# Reading a Helical Binder Against a KH Domain, Edit by Edit

The target is the KH domain-containing protein from Candidatus Bathyarchaeota archaeon.

Target sequence: MKSGDISGIDLKVARLLLSLEERYPSLQNVFFHRAVDAGGTLAIVVGPGDVPRLLGYGGKIIRAISEATGKSVRVLEFGVDDRRFLEDLFAPLSIVTINTIWLPDGSTETRVILRRRRGSQLPFDLKTLKEIASKIRSITLRVELTD

Starting binder, the first template: SERFKRIAREARRVLERVLHIGGGSDNARMARILAQLALSALDDEERLRVILEDLLDTLEDNAEETEDEEAREQAREFAERVREILEQ

Predicted structure:
């Protein structure tokens, strides 16, 4: 069975963004680059400077998309370097360290150490964010926590 | 994959023009959105094809609803170019 769902989620998000433009004019001229579905999270990638346009109106746009898709929404910026991408991906947690690990087979992993307050709950599912990084940037994440 | 690289170059040229298609109708706006999305898919043949199929339908609908003669002919031109790419 072929998965047309990858392109299907792109098209679904494109139509949602179009339907919301009338109510939320900040969406006009937003560059929609792609959408990635990772379990319960929908990553929406937009152009430089466009993230605030989706996060505006007190989060009403994001809530509308989340309600229509049944997924948590994370907005990311196209064209940033890997450090910035990871910082955005893991927000609001701070990244302490990013390292590249070269494996014997020639592949790499990216080790990320996140700061988490003792006793606090992670605001996201790490498995989901690892999948997003893999799908968007071909980054294989190895995530560690520190306080 | 030399064949797909050629197809992707042709698609890029058309898509960059579709980005500037005029009009405020839903179909015109969707065509611009789909062109942006397709430009992000030039390295993925399956993804590009699915987006282009929807773009073709959207351009044809835009051509049918557009009253301005010049804009209608432009939409028809773009639709024909996208169709040719899909027939590769």

The interfaces are computer models, and the effects on binding are predictions from scoring those models, not measurements.

## Helix 2 and its neighbor on helix 3

The first mutant carries S40Y on the binder's helix 2 and R47T on its helix 3. Its predicted affinity is much lower, so the template stays. In the template, S40 packs against the target's strand residue H33, and R47 forms a salt bridge with D10 on a target helix. The mutant's model finds no reliable placement, so its new contacts are unknown. Threonine has no charge to offer D10, which may be part of the cost.

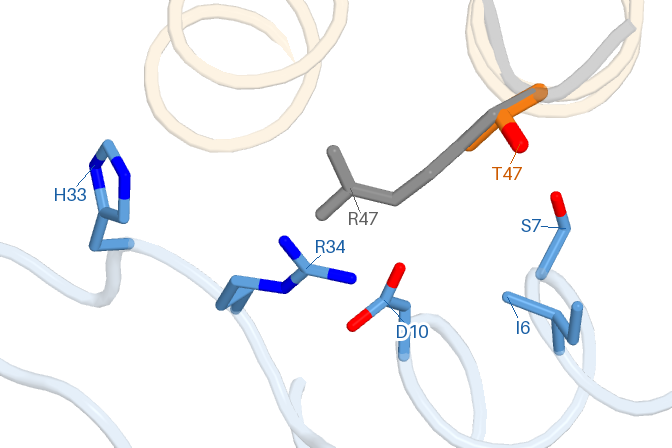
Close-up of R47T laid onto the earlier design's pose, with the old side chain in gray, the new one in orange and target residues I6, S7, D10, H33 and R34 in blue. Dashes in these pictures mark polar contacts in a single prediction; a bond that most other predictions lack is treated as absent in the text.

The next mutant combines R29K and L37F, both on helix 2. Predicted affinity drops sharply, and the template is kept. R29 forms a salt bridge with target E21 and a side-chain H-bond to the backbone of L18, while L37 packs against D10 and F32. No trustworthy pose emerges for the mutant. Lysine keeps the positive charge, so charge alone doesn't explain the result; phenylalanine's extra bulk at 37 is one possible reason.

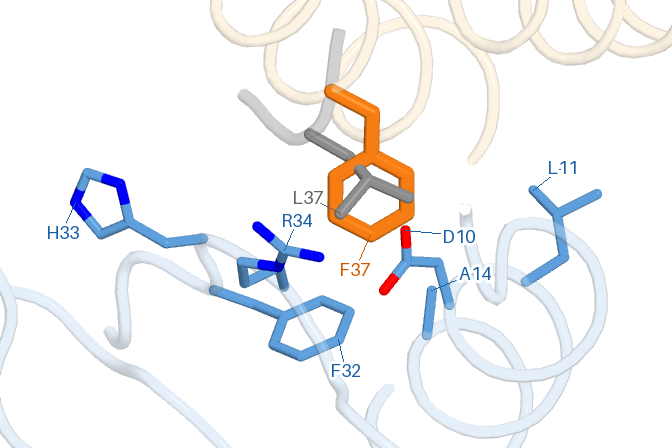
Close-up of L37F, with target residues D10, L11, A14, F32, H33 and R34.

I33V and L37R come next, again on helix 2. The mutant has a much lower predicted affinity and is not carried forward. I33 sits against A14 and L18 on a target helix, and L37 against D10 and F32. The model can't place the mutant with confidence. Arginine probably fits poorly where leucine packs on F32, though the loss can't be divided between the edits.

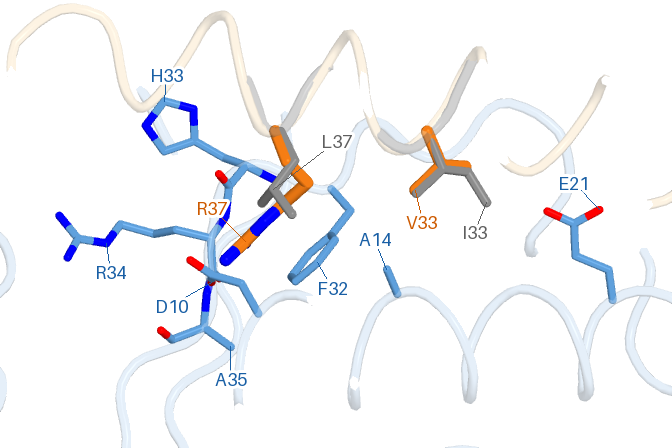
Close-up of L37R and I33V laid onto the earlier design's pose, with target residues D10, A14, E21, F32, H33, R34 and A35.

## Helix 2 along the F31–F32 loop

Here the edits are Q36S and L39V. Predicted affinity increases greatly, and this mutant becomes the template. Q36 already packs on F31 and uses its side chain for an H-bond to the backbone of F32; S36 keeps both contacts and also packs on F32. Position 39, previously without a steady contact, now packs on F31. Elsewhere, R32 gains an H-bond to N29, I33 reaches F32, and L37 forms a backbone-to-backbone H-bond with F32. The shorter serine may leave more room for F32, but the edits were made together.

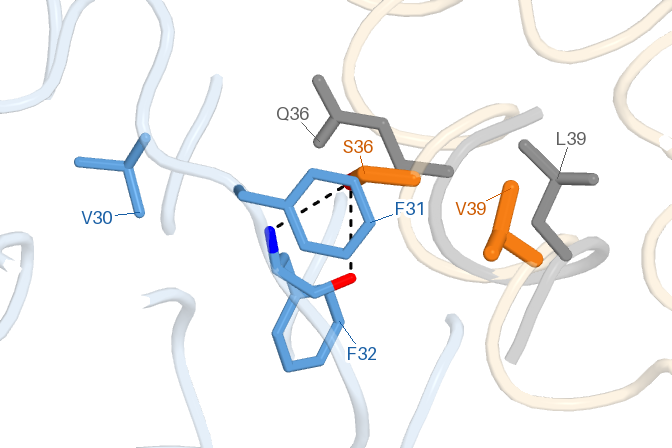
Close-up of Q36S and L39V, with target residues V30, F31 and F32.

A triple mutant of the new template follows: M30L, L37T and S40V. It is predicted to bind with much lower affinity, and the template stands. L30 keeps M30's contacts with A14, R15 and L18 and adds L11. T37, however, keeps only D10, losing F32 and the backbone H-bond. V40 hardly meets H33 and loses the side-chain H-bond that S40 makes to its backbone. The binder also shifts, and R32 loses its H-bond to N29. Valine's lack of a polar group explains the missing H-bond at 40, but not how much each edit costs.

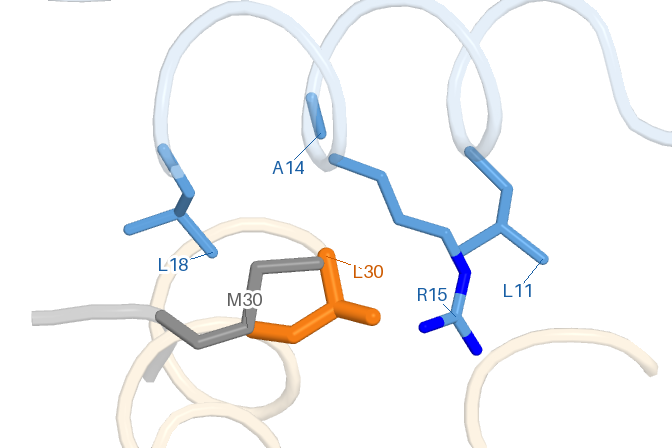
Close-up of M30L, with target residues L11, A14, R15 and L18.

## The charged rims of helices 2 and 3

R29N and R32E change two arginines on helix 2. Much lower predicted affinity is the result, and neither edit is kept. In the template, R29 pairs with E21 and packs on L18, while R32 H-bonds to N29 in a target loop. The mutant yields no dependable pose. Asparagine can't replace the charge facing E21, a likely contributor, although R32E changes at the same time.

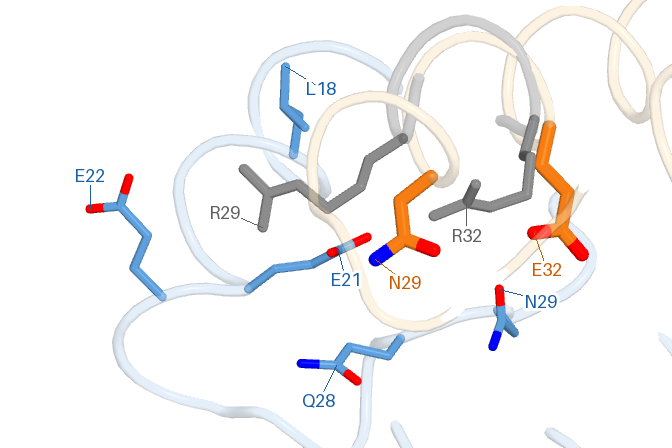
Close-up of R29N and R32E laid onto the earlier design's pose, with target residues L18, E21, E22, Q28 and N29.

The next pair is D26A on helix 2 and R47E on helix 3. Predicted affinity is again much lower, leaving the template in place. D26 lies near E22, a target residue of like charge, so removing its charge looks harmless on paper. R47 packs on I6 and pairs with D10, though it also sits near the like-charged R34. The mutant's pose is uncertain. Glutamate would bring a negative charge toward D10, which probably hurts.

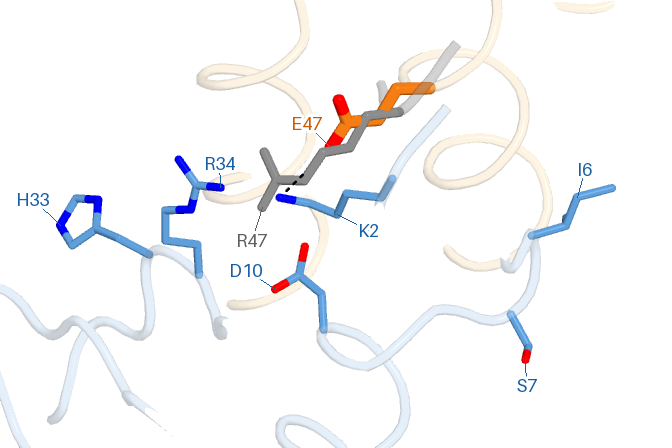
Close-up of R47E, with target residues K2, I6, S7, D10, H33 and R34.

## The greasy face of helix 2 and the start of helix 3

L34M and L37D are both on helix 2. The mutant's predicted affinity falls far below the template's, and the template remains. L34 makes only slight contact with L11, whereas L37 holds D10 and F32 and forms the backbone H-bond with F32. In the mutant, the binder lands elsewhere: M34 packs on P92, and D37 forms a salt bridge with R74. An aspartate at 37 would face D10 in the original pose, and that like charge may help push the binder away.

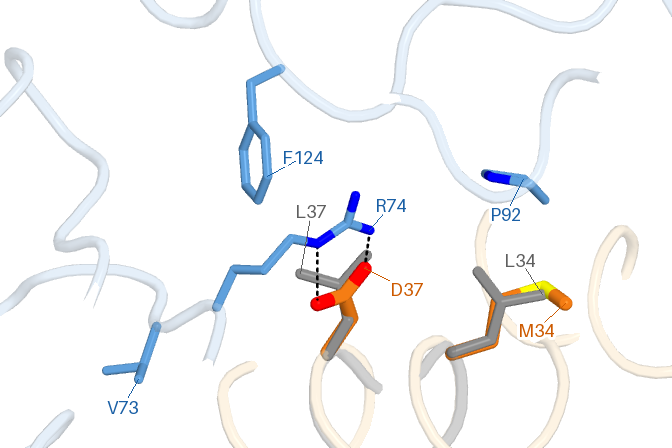
Close-up of L37D and L34M, with the old binder laid onto the new pose and target residues V73, R74, P92 and F124.

The following mutant has R29M and V39L on helix 2 and R47H on helix 3. Predicted affinity decreases strongly, and the template is unchanged. The template's R29 pairs with E21, V39 packs on F31, and R47 pairs with D10. None of these contacts can be followed into the mutant, whose pose is unreliable. Methionine can't form a salt bridge with E21, a plausible part of the loss.

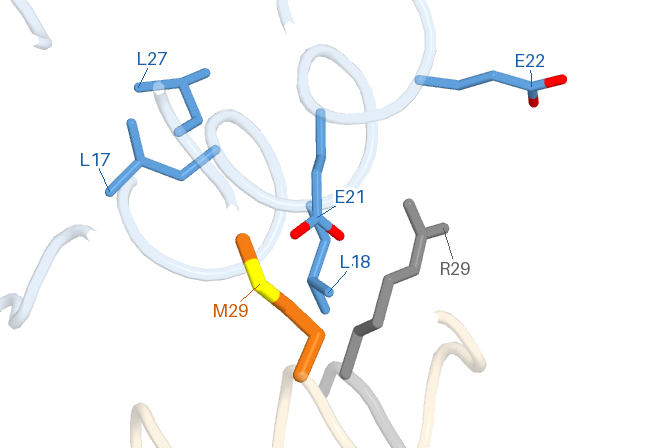
Close-up of R29M, with target residues L17, L18, E21, E22 and L27.

M30Y and V39M on helix 2 are joined by E46A at the start of helix 3. Predicted affinity is higher, and the mutant becomes the new template. The contacts barely explain why: Y30 still packs on A14, R15 and L18, M39 on F31, and A46 on I6. One inference is that uncharged alanine suits the hydrophobic I6 better than glutamate does, but no edit can be credited on its own.

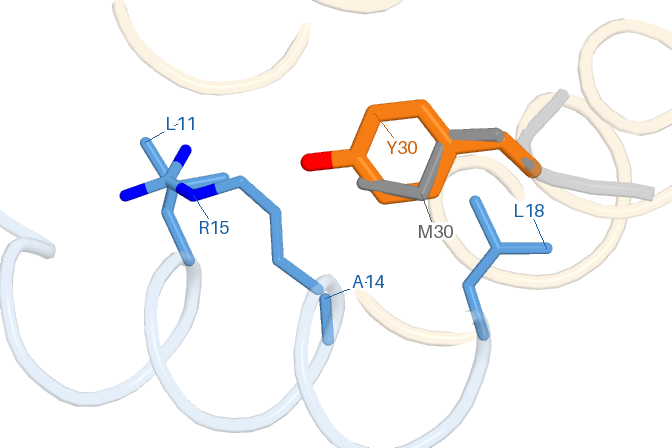
Close-up of M30Y, with target residues L11, A14, R15 and L18.

## Farther along helix 3

D54E, L56A and N62A all lie on helix 3. Predicted affinity stays about the same, and the template is retained. E54 preserves D54's salt bridge with R15 and also packs on L11, while Y30 gains an H-bond to R15. Positions 56 and 62 have no steady target contact before or after. Glutamate keeps the negative charge, which fits the small effect.

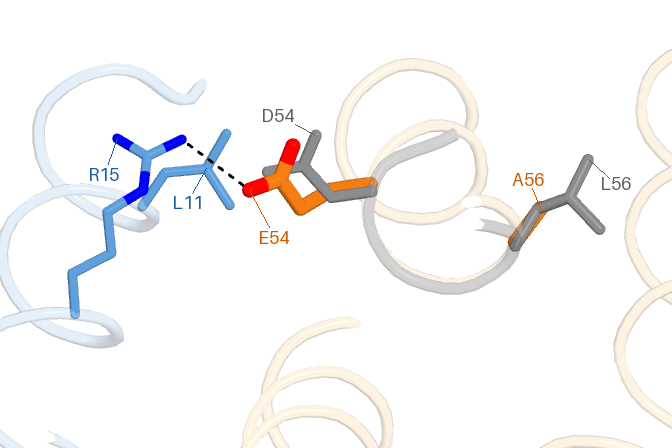
Close-up of D54E and L56A, with target residues L11 and R15.

Another triple mutant pairs D26E on helix 2 with L56A and D57E on helix 3. There is again no clear change in predicted affinity, so the template stays. Position 26 only grazes L18 with either acid, and positions 56 and 57 make no steady contact. With charge conserved at 26 and 57, little difference is expected.

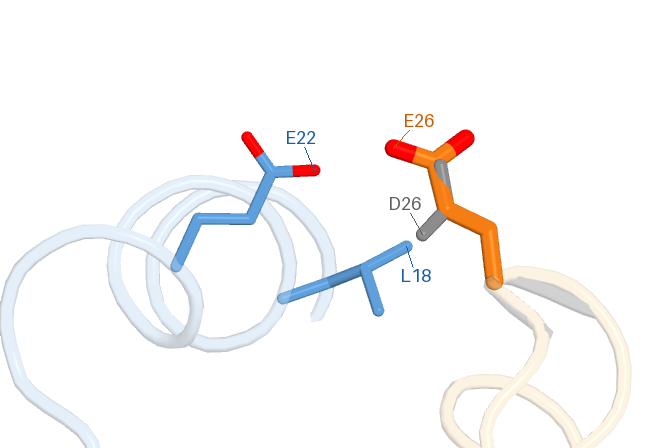
Close-up of D26E, with target residues L18 and E22.

## Where both helices meet the target

R32Y and I33V on helix 2 are combined with V50A on helix 3. This mutant has much lower predicted affinity, and the template holds. Y32 packs on N29 but loses R32's H-bond. V33 keeps A14 and F32 but not L17 or L18, and A50 loses I6 and most of its contact with S7. The unedited R29 also stops packing on L18. Valine and alanine are smaller than the residues they replace, which probably explains some of the lost packing.

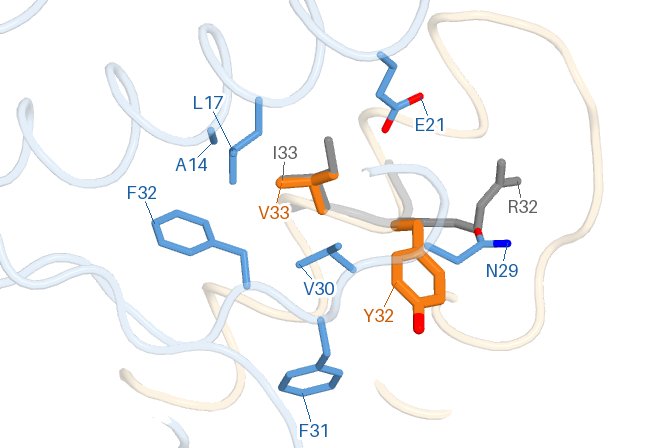
Close-up of I33V and R32Y, with target residues A14, L17, E21, N29, V30, F31 and F32.

R29E is on helix 2; A46G and V50A are on helix 3. Predicted affinity is much lower, and the edits are dropped. All three positions lose their steady contacts: R29 with L18 and E21, A46 with I6, and V50 with I6 and S7. D54's salt bridge with R15 goes too. Glutamate at 29 would meet E21 with like charge, a likely contributor to this wider loss.

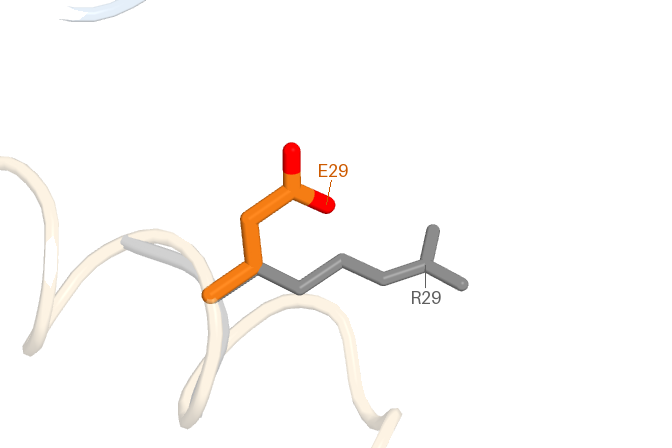
Close-up of R29E, with the old binder laid onto the new pose and no target residue close enough to be drawn.

L34W and S40Y on helix 2 accompany R47D on helix 3. The mutant is predicted to have much lower affinity, and the template survives. L34 lightly touches L11 and A14, S40 packs on H33 and H-bonds to its backbone, and R47 pairs with D10. The mutant has no convincing pose. Aspartate at 47 would put like charges together at D10, though two bulky aromatic edits may matter as well.

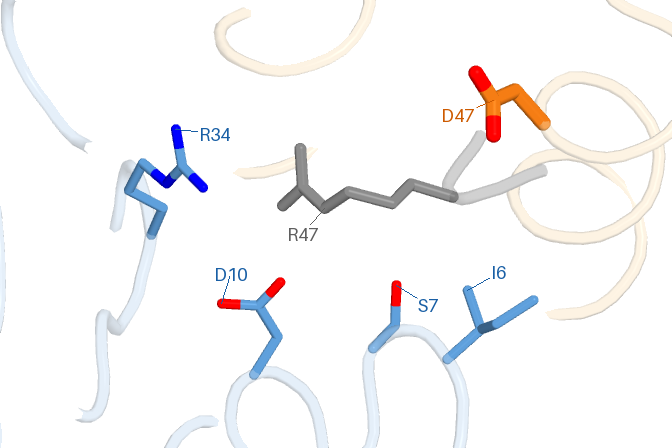
Close-up of R47D laid onto the earlier design's pose, with target residues I6, S7, D10 and R34.

R29Y on helix 2 is tested with A46V and I51N on helix 3. Predicted affinity falls steeply, and the template is not replaced. R29 pairs with E21, A46 packs on I6, and I51 just reaches S7. The model gives the mutant no secure position. Tyrosine lacks the positive charge that faces E21, which may account for part of the drop.

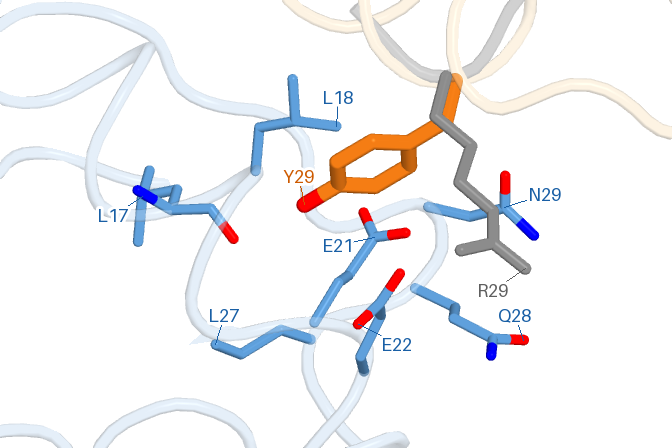
Close-up of R29Y laid onto the earlier design's pose, with target residues L17, L18, E21, E22, L27, Q28 and N29.

## The complete interface

The best design overall is the last template, which differs from the starting binder by M30Y, Q36S, L39M and E46A. Its predicted affinity is much higher than the starting binder's, and its modelled interface is confident.

Final binder: SERFKRIAREARRVLERVLHIGGGSDNARYARILASLAMSALDDEARLRVILEDLLDTLEDNAEETEDEEAREQAREFAERVREILEQ

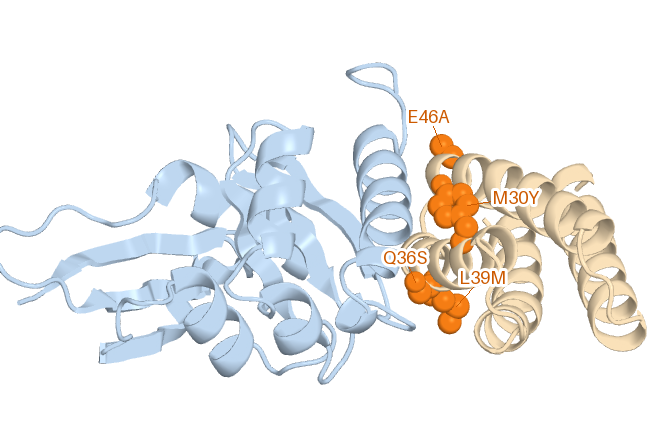
The whole final complex, with the target in pale blue, the binder in pale orange and the side chains that differ from the start as orange spheres.

## What this target wants from a binder

The predictions favor a helix 2 that is greasy in its middle and positively charged at one edge. Arginine at 29 serves E21 and L18; every replacement tried, even lysine, appears in a much weaker predicted mutant. R32 offers an H-bond to N29. I33 and L37 fill the hydrophobic contacts with A14, L17, L18 and F32, so polar, charged or poorly sized replacements there are risky. Tyrosine at 30 and methionine at 39 belong to the best design, as does a small serine at 36 beside F31 and F32. Serine at 40 suits H33, where tyrosine and valine appear only in losing mutants.

On helix 3, the predictions favor arginine at 47 facing D10, small alanine at 46 and valine at 50 near I6, and an acid at 54 for R15. Aspartate and glutamate seem interchangeable at 54. Positions 56, 57 and 62 make no steady contact and tolerate the modest edits tried.

The main things to avoid are acids facing E21 or D10, and lost packing around F32 and the A14–L18 helix. Because every mutant combines edits, these are lessons about patterns, not proven effects of single residues.